# Reviewing a nanobody against an IS110-like transposase domain

A phenylalanine on a helix sat at the heart of this site, with an aspartate and an arginine on neighbouring turns and an exposed strand alongside. The target was a transposase IS110-like N-terminal domain-containing protein from Bacillales, and the binder was a 114-residue nanobody. All structures and binding outcomes here were computed, and none came from an experiment.

Target sequence: MKLFVGIDVSSKDLNVCIMNHEGDTLQSFTATNSPDGAGFIRDRVLHFSDQYGVKEIQIGMESTSVYSSSGHVFS

Starting nanobody, numbered sequentially along the chain: QVQLVESGGGLVQAGGSLRLSCAASGSISSNYDMGWYRQAPGKQRELVAAILSSGGTAYADSVKGRFTLSRDNAKNTVYLQMNSLKPEDTAVYYCNVIDNDDYWGQGTQVTVSS

At the start, binder Thr57, Tyr59 and Asp61 paired backbone to backbone with target Thr32, Thr30 and Ser28, respectively. Binder Leu47, Ala50, Leu52 and Ala58 gathered around the target's phenylalanine, Phe40. Binder Ser54 hydrogen-bonded to target Asp36, and binder Asp99 formed a salt bridge with target Arg44.

## Round 1: binder Ala58

Predicted affinity with leucine in place of Ala58 stood far below that of the starting design. This CDR2 alanine had nestled against target Ala31 and Phe40, where strand meets helix. The variant could not be placed reliably on the target, possibly because leucine needed more room, and it was dropped.

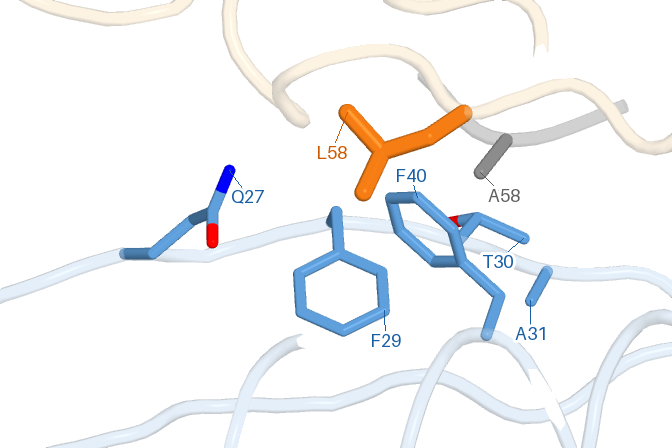
Leucine (orange) in place of binder Ala58 (gray), with target residues including Phe29, Ala31 and Phe40 in blue. Here and below, any dashes link polar atoms that lie close in one sampled model; a bond that most other predictions lack is treated as absent in the text.

## Round 2: binder Ala58

Aspartate in place of Ala58 sharply decreased the binder's computed affinity. No dependable complex emerged, and alanine stayed. A carboxylate between target Ala31 and Phe40 would probably have shed its water without finding a compensating charge.

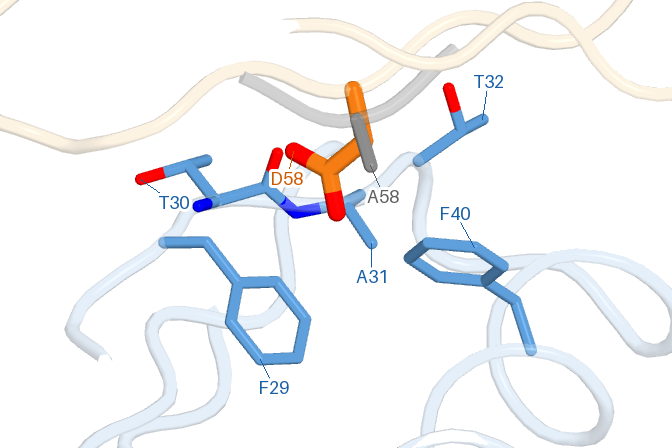
Aspartate in place of binder Ala58, laid onto the earlier pose beside target Ala31, Thr32 and Phe40.

## Round 3: binder Ile98

Glycine in place of Ile98 was expected to strengthen binding, and this variant became the current lead. The CDR3 isoleucine had only grazed target Phe40 and Arg44, and glycine made no lasting contact. Elsewhere, binder Leu47 left target Arg44 and gained packing against Phe29, binder Ser54 added a backbone hydrogen bond to target Asp36, and the salt bridge from binder Asp99 to target Arg44 disappeared. Removing the branched side chain may have let the surrounding interface settle differently.

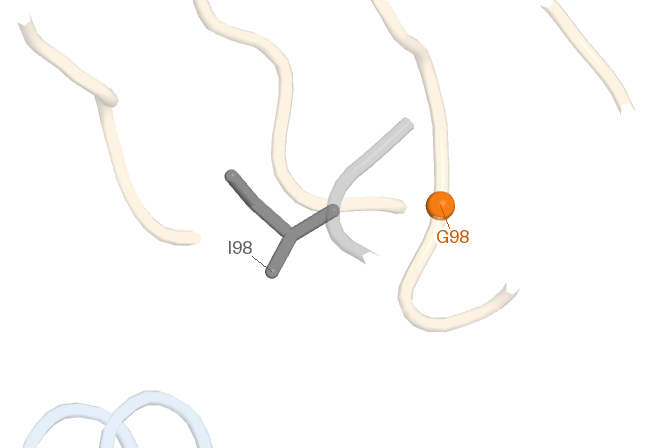
Glycine in place of binder Ile98, with the old binder laid onto the new pose and no target residue near enough to draw.

## Round 4: binder Ala58

The computed binding verdict on aspartate in place of Ala58, now alongside Gly98, was much worse. Alanine's fit against target Ala31 and Phe40 again gave way to an uncertain placement. The CDR3 mutation had apparently made this spot no more welcoming to aspartate, and the current lead stood.

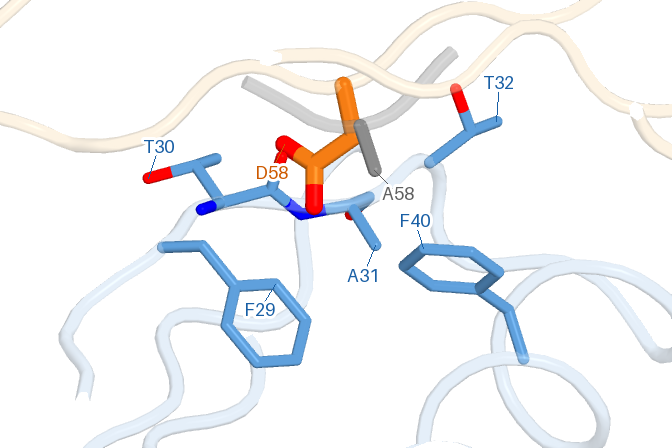
Aspartate in place of binder Ala58, superimposed on the earlier pose with target Phe29, Ala31 and Phe40.

## Round 5: binder Gly56

Checked in silico, leucine in place of Gly56 looked like a severe downgrade and was discarded. The CDR2 glycine had only brushed target Thr32, yet the variant had no convincing bound arrangement. Glycine fits tight spaces and allows backbone angles that other residues resist, and either property could have mattered here.

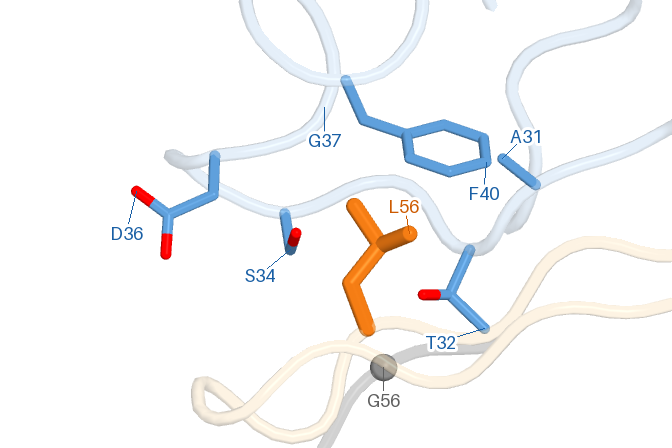
Leucine in place of binder Gly56, with target Thr32, Ser34, Asp36 and Phe40.

## Round 6: binder Tyr59

Modelling suggested that phenylalanine in place of Tyr59 scarcely affected recognition of the target. This CDR2 position kept its backbone pairing with target Thr30, a bond that did not involve the missing hydroxyl. Tyrosine was retained.

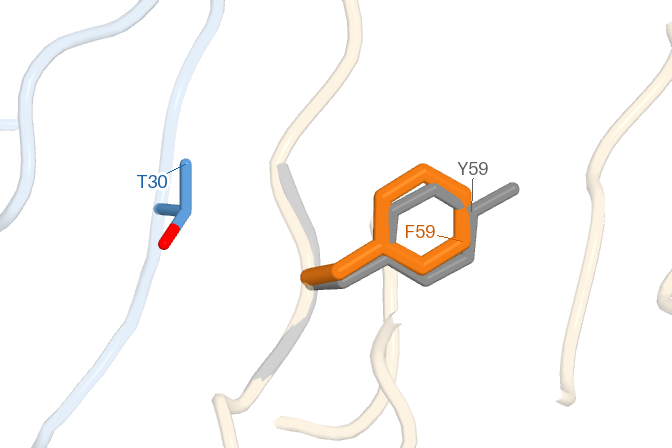
Phenylalanine in place of binder Tyr59, beside target Thr30.

## Round 7: binder Ser54

With leucine in place of Ser54, predicted affinity rose above that of the current lead, and the mutation was carried forward. This CDR2 position gave up serine's side-chain hydrogen bond to target Asp36 but kept its packing and backbone bond there. Binder Gly55 and Gly56 each gained a backbone hydrogen bond to the same aspartate. Backbone amides in a turn can cradle a carboxylate, and that arrangement plausibly outweighed the lost hydroxyl.

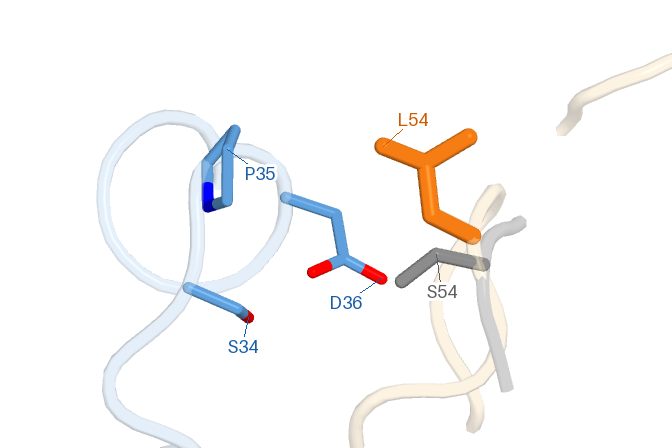
Leucine in place of binder Ser54, with target Ser34, Pro35 and Asp36.

## Round 8: binder Asn31

Within CDR1, isoleucine in place of Asn31 did not appreciably alter modelled affinity. Neither residue held a contact with the target, so the added hydrophobic surface seemed to have nothing to cover. Asparagine stayed.

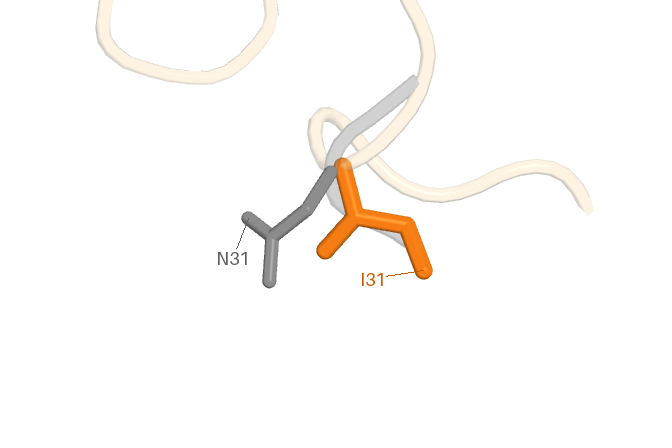
Isoleucine in place of binder Asn31, with no target residue within drawing range.

## Round 9: binder Gly55

The expectation for aspartate in place of Gly55 was essentially unchanged binding, so glycine remained. Its backbone hydrogen bond to target Asp36 dwindled to a glancing contact in the variant. Losing that bond while bringing two acids together might have been costly, and the contacts did not explain why it was tolerated.

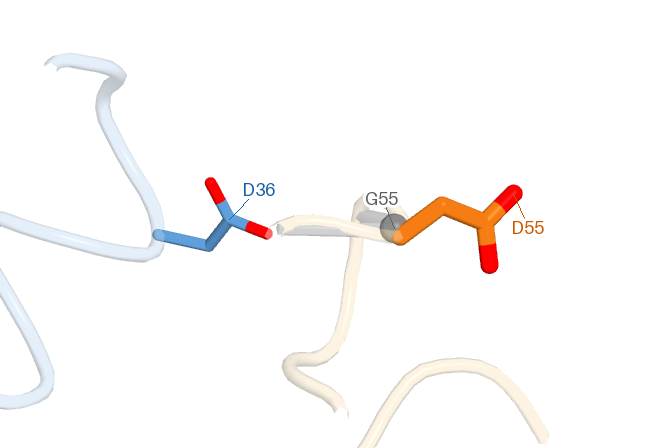
Aspartate in place of binder Gly55, next to target Asp36.

## Round 10: binder Leu54

For methionine in place of Leu54, the predicted binding verdict was steady. Methionine, similarly large and nonpolar, preserved the packing and backbone hydrogen bond with target Asp36. A hydrogen bond from binder Lys64 to target Thr30 was lost at no evident cost. The current lead kept leucine.

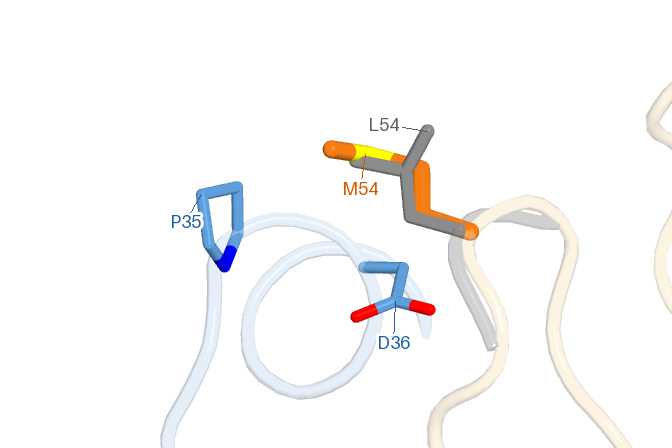
Methionine in place of binder Leu54, with target Pro35 and Asp36.

## Round 11: binder Thr57

In silico, asparagine in place of Thr57 looked like a wash and was not adopted. Both residues made the same hydrogen bonds from CDR2 to target Thr32. These relied on the binder's backbone, which probably explained why another small polar side chain served equally well.

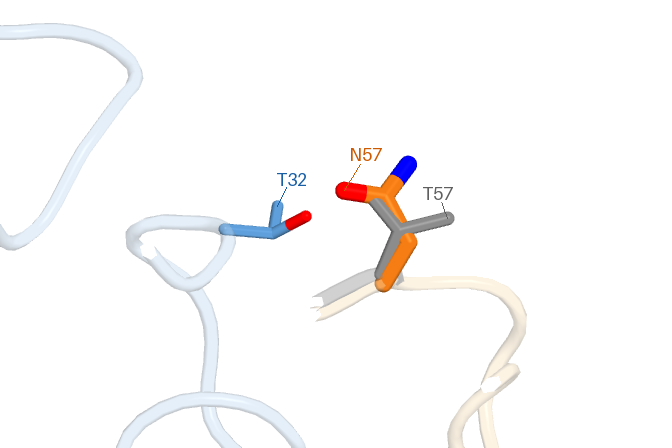
Asparagine in place of binder Thr57, beside target Thr32.

## Round 12: binder Leu52

The model suggested that glycine in place of Leu52 enhanced recognition of the target, and the mutation joined the current lead. Leucine had rested against target Asp36 and Phe40, which glycine hardly reached. In the binder's framework, Tyr37 and Leu47 gained packing against target Arg44, while Leu47 lost its packing with target Gln27 and Phe40. Binder Asp33 also came close to target Asp36, a potentially repulsive pairing. The benefit may have come from a shift in how the nanobody sat, though these mixed changes did not establish a cause.

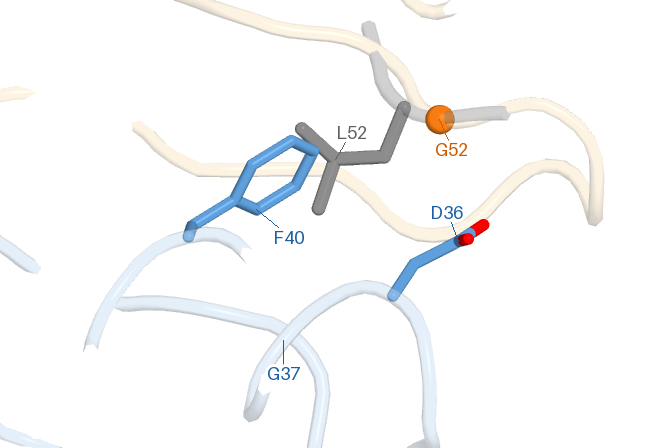
Glycine in place of binder Leu52, with target Asp36, Gly37 and Phe40.

## Round 13: binder Asp101

Computed affinity with glutamate in place of Asp101 stood about level with that of the current lead. The mutation lengthened a CDR3 side chain while keeping its charge, and neither acid engaged the target consistently. It was left out.

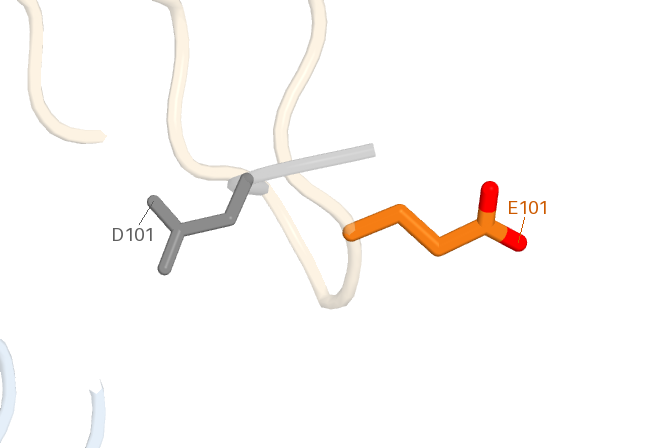
Glutamate in place of binder Asp101, with the old binder laid onto the new pose and no target residue close enough to show.

## Round 14: binder Asp99

Within CDR3, glycine in place of Asp99 made little difference to predicted affinity and was not kept. The aspartate had lost its salt bridge in round 3 and now merely skimmed target Arg42 and Asp43. Glycine made no stable contact, but there was apparently little left to lose.

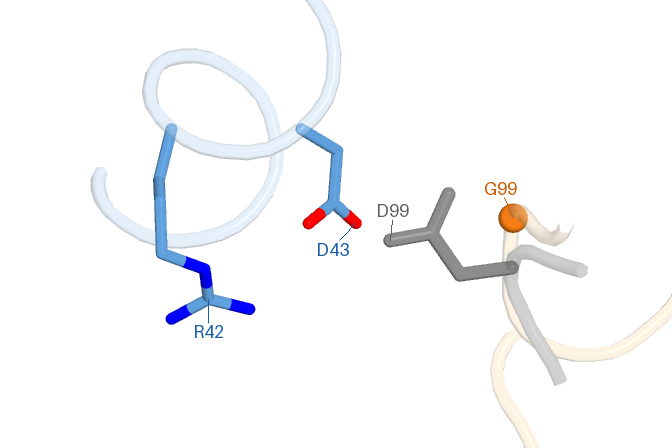
Glycine in place of binder Asp99, with target Arg42 and Asp43.

## Round 15: binder Asn31

Serine in place of Asn31 was expected to leave binding much as it was. Like asparagine and isoleucine, serine found no regular partner on the target, suggesting that this CDR1 position lay outside the working interface. The current lead was unchanged.

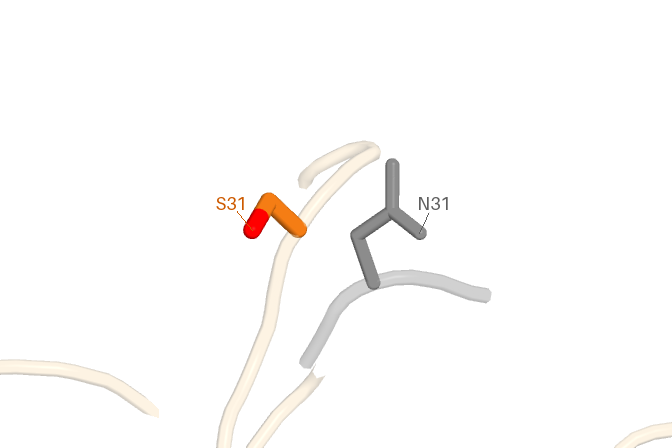
Serine in place of binder Asn31, with no target residue near enough to appear.

## Round 16: binder Gly55

The modelled verdict on histidine in place of Gly55 was that binding held steady. The backbone hydrogen bond to target Asp36 survived, and the ring added no contact. This part of the CDR2 turn seemed to have room for a side chain without needing one, and glycine stayed.

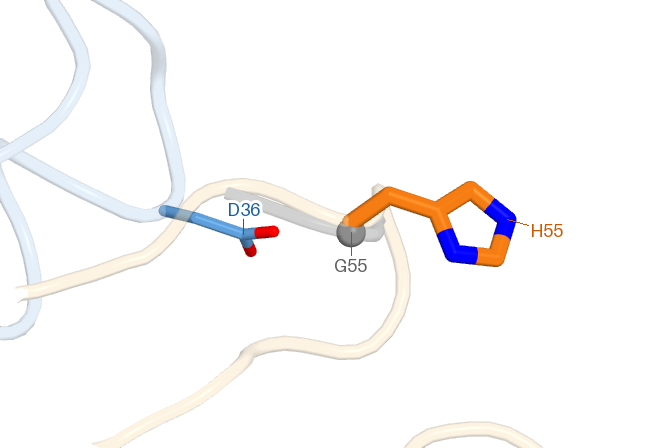
Histidine in place of binder Gly55, beside target Asp36.

## Round 17: binder Gly56

Checked computationally, asparagine in place of Gly56 looked like a major downgrade and was rejected. Glycine had by now been making a backbone hydrogen bond to target Asp36, whereas the variant yielded no trustworthy complex. Since polar asparagine fared poorly just as nonpolar leucine had, crowding or backbone strain seemed a likelier cause than polarity.

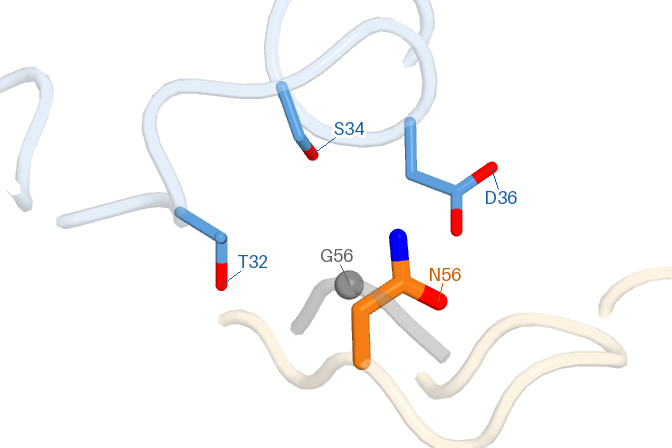
Asparagine in place of binder Gly56, laid onto the earlier pose with target Thr32, Ser34 and Asp36.

## Round 18: binder Leu54

Modelling suggested that methionine in place of Leu54, this time with Gly52 present, left recognition about the same. Both side chains lay against target Pro35 and Asp36, and the backbone bond to Asp36 persisted. Either appeared a suitable partner for the nonpolar proline ring, and leucine was retained.

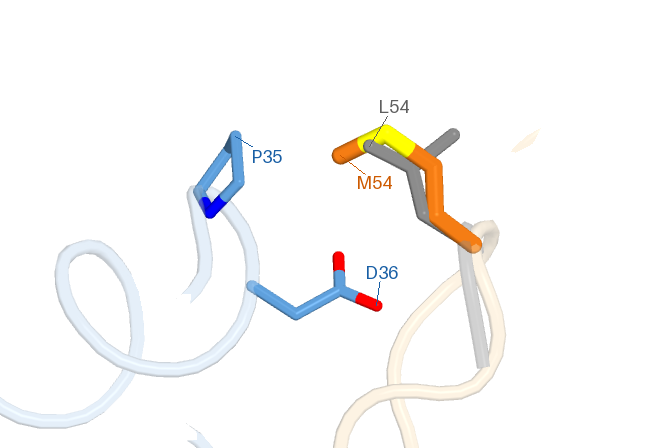
Methionine in place of binder Leu54, alongside target Pro35 and Asp36.

## Round 19: binder Gly52

Predicted affinity with histidine in place of Gly52 stood roughly level with that of the current lead, which kept glycine. Histidine restored packing against target Asp36 and Phe40, and binder Asp33 no longer sat close to target Asp36. However, binder Leu54 lost its packing with target Pro35 and its backbone bond to Asp36. These changes may have cancelled out, and histidine's showing argued against size alone as leucine's drawback at position 52.

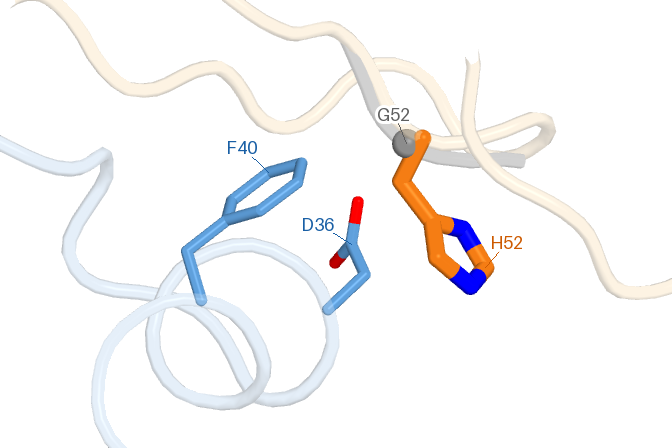
Histidine in place of binder Gly52, with target Asp36 and Phe40.

## The resulting design and the target's preferences

The best design overall came from round 12 and carried glycine in place of Leu52, leucine in place of Ser54 and glycine in place of Ile98. Its predicted binding was far better than that of the starting nanobody, although the interface was modelled with only moderate confidence.

Final nanobody sequence: QVQLVESGGGLVQAGGSLRLSCAASGSISSNYDMGWYRQAPGKQRELVAAIGSLGGTAYADSVKGRFTLSRDNAKNTVYLQMNSLKPEDTAVYYCNVGDNDDYWGQGTQVTVSS

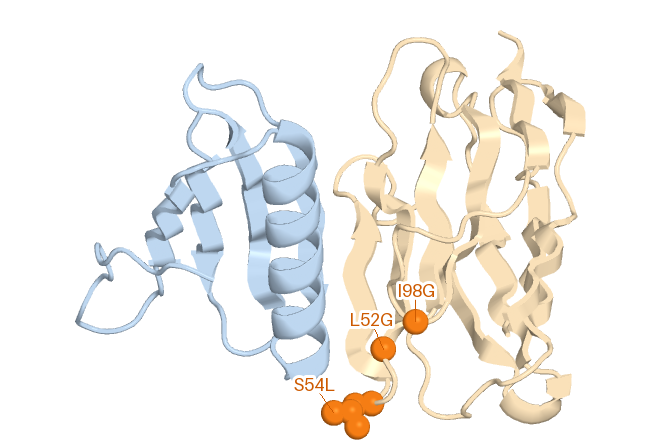
The whole final complex, with the target in pale blue, the binder in pale orange and the side chains that differ from the start as orange spheres.

The predictions favored an interface carried by CDR2 and the framework. Binder Thr57, Tyr59 and Asp61 paired with the target strand through their backbones, and positions 57 and 59 accepted similar side chains. Binder Asp61 and Lys64 added polar contacts around target Ser28 and Thr30. Binder Ala50 and Ala58 covered target Phe40, binder Tyr37 and Leu47 lay against target Arg44, and binder Gln44 hydrogen-bonded to target Tyr52. Ala50 and the framework positions were never varied, so their preferences remained untested.

Around target Pro35 and Asp36, the predictions favored leucine or methionine at binder position 54, in a turn that offered backbone hydrogen bonds to the aspartate. Glycine or histidine suited position 52, and glycine was preferred to isoleucine at 98. The mutations tried at binder positions 31, 55, 99 and 101 made little difference. Above all, the predictions favored keeping a small nonpolar alanine at 58 and glycine at 56, avoiding bulk or negative charge at the former and added side chains at the latter.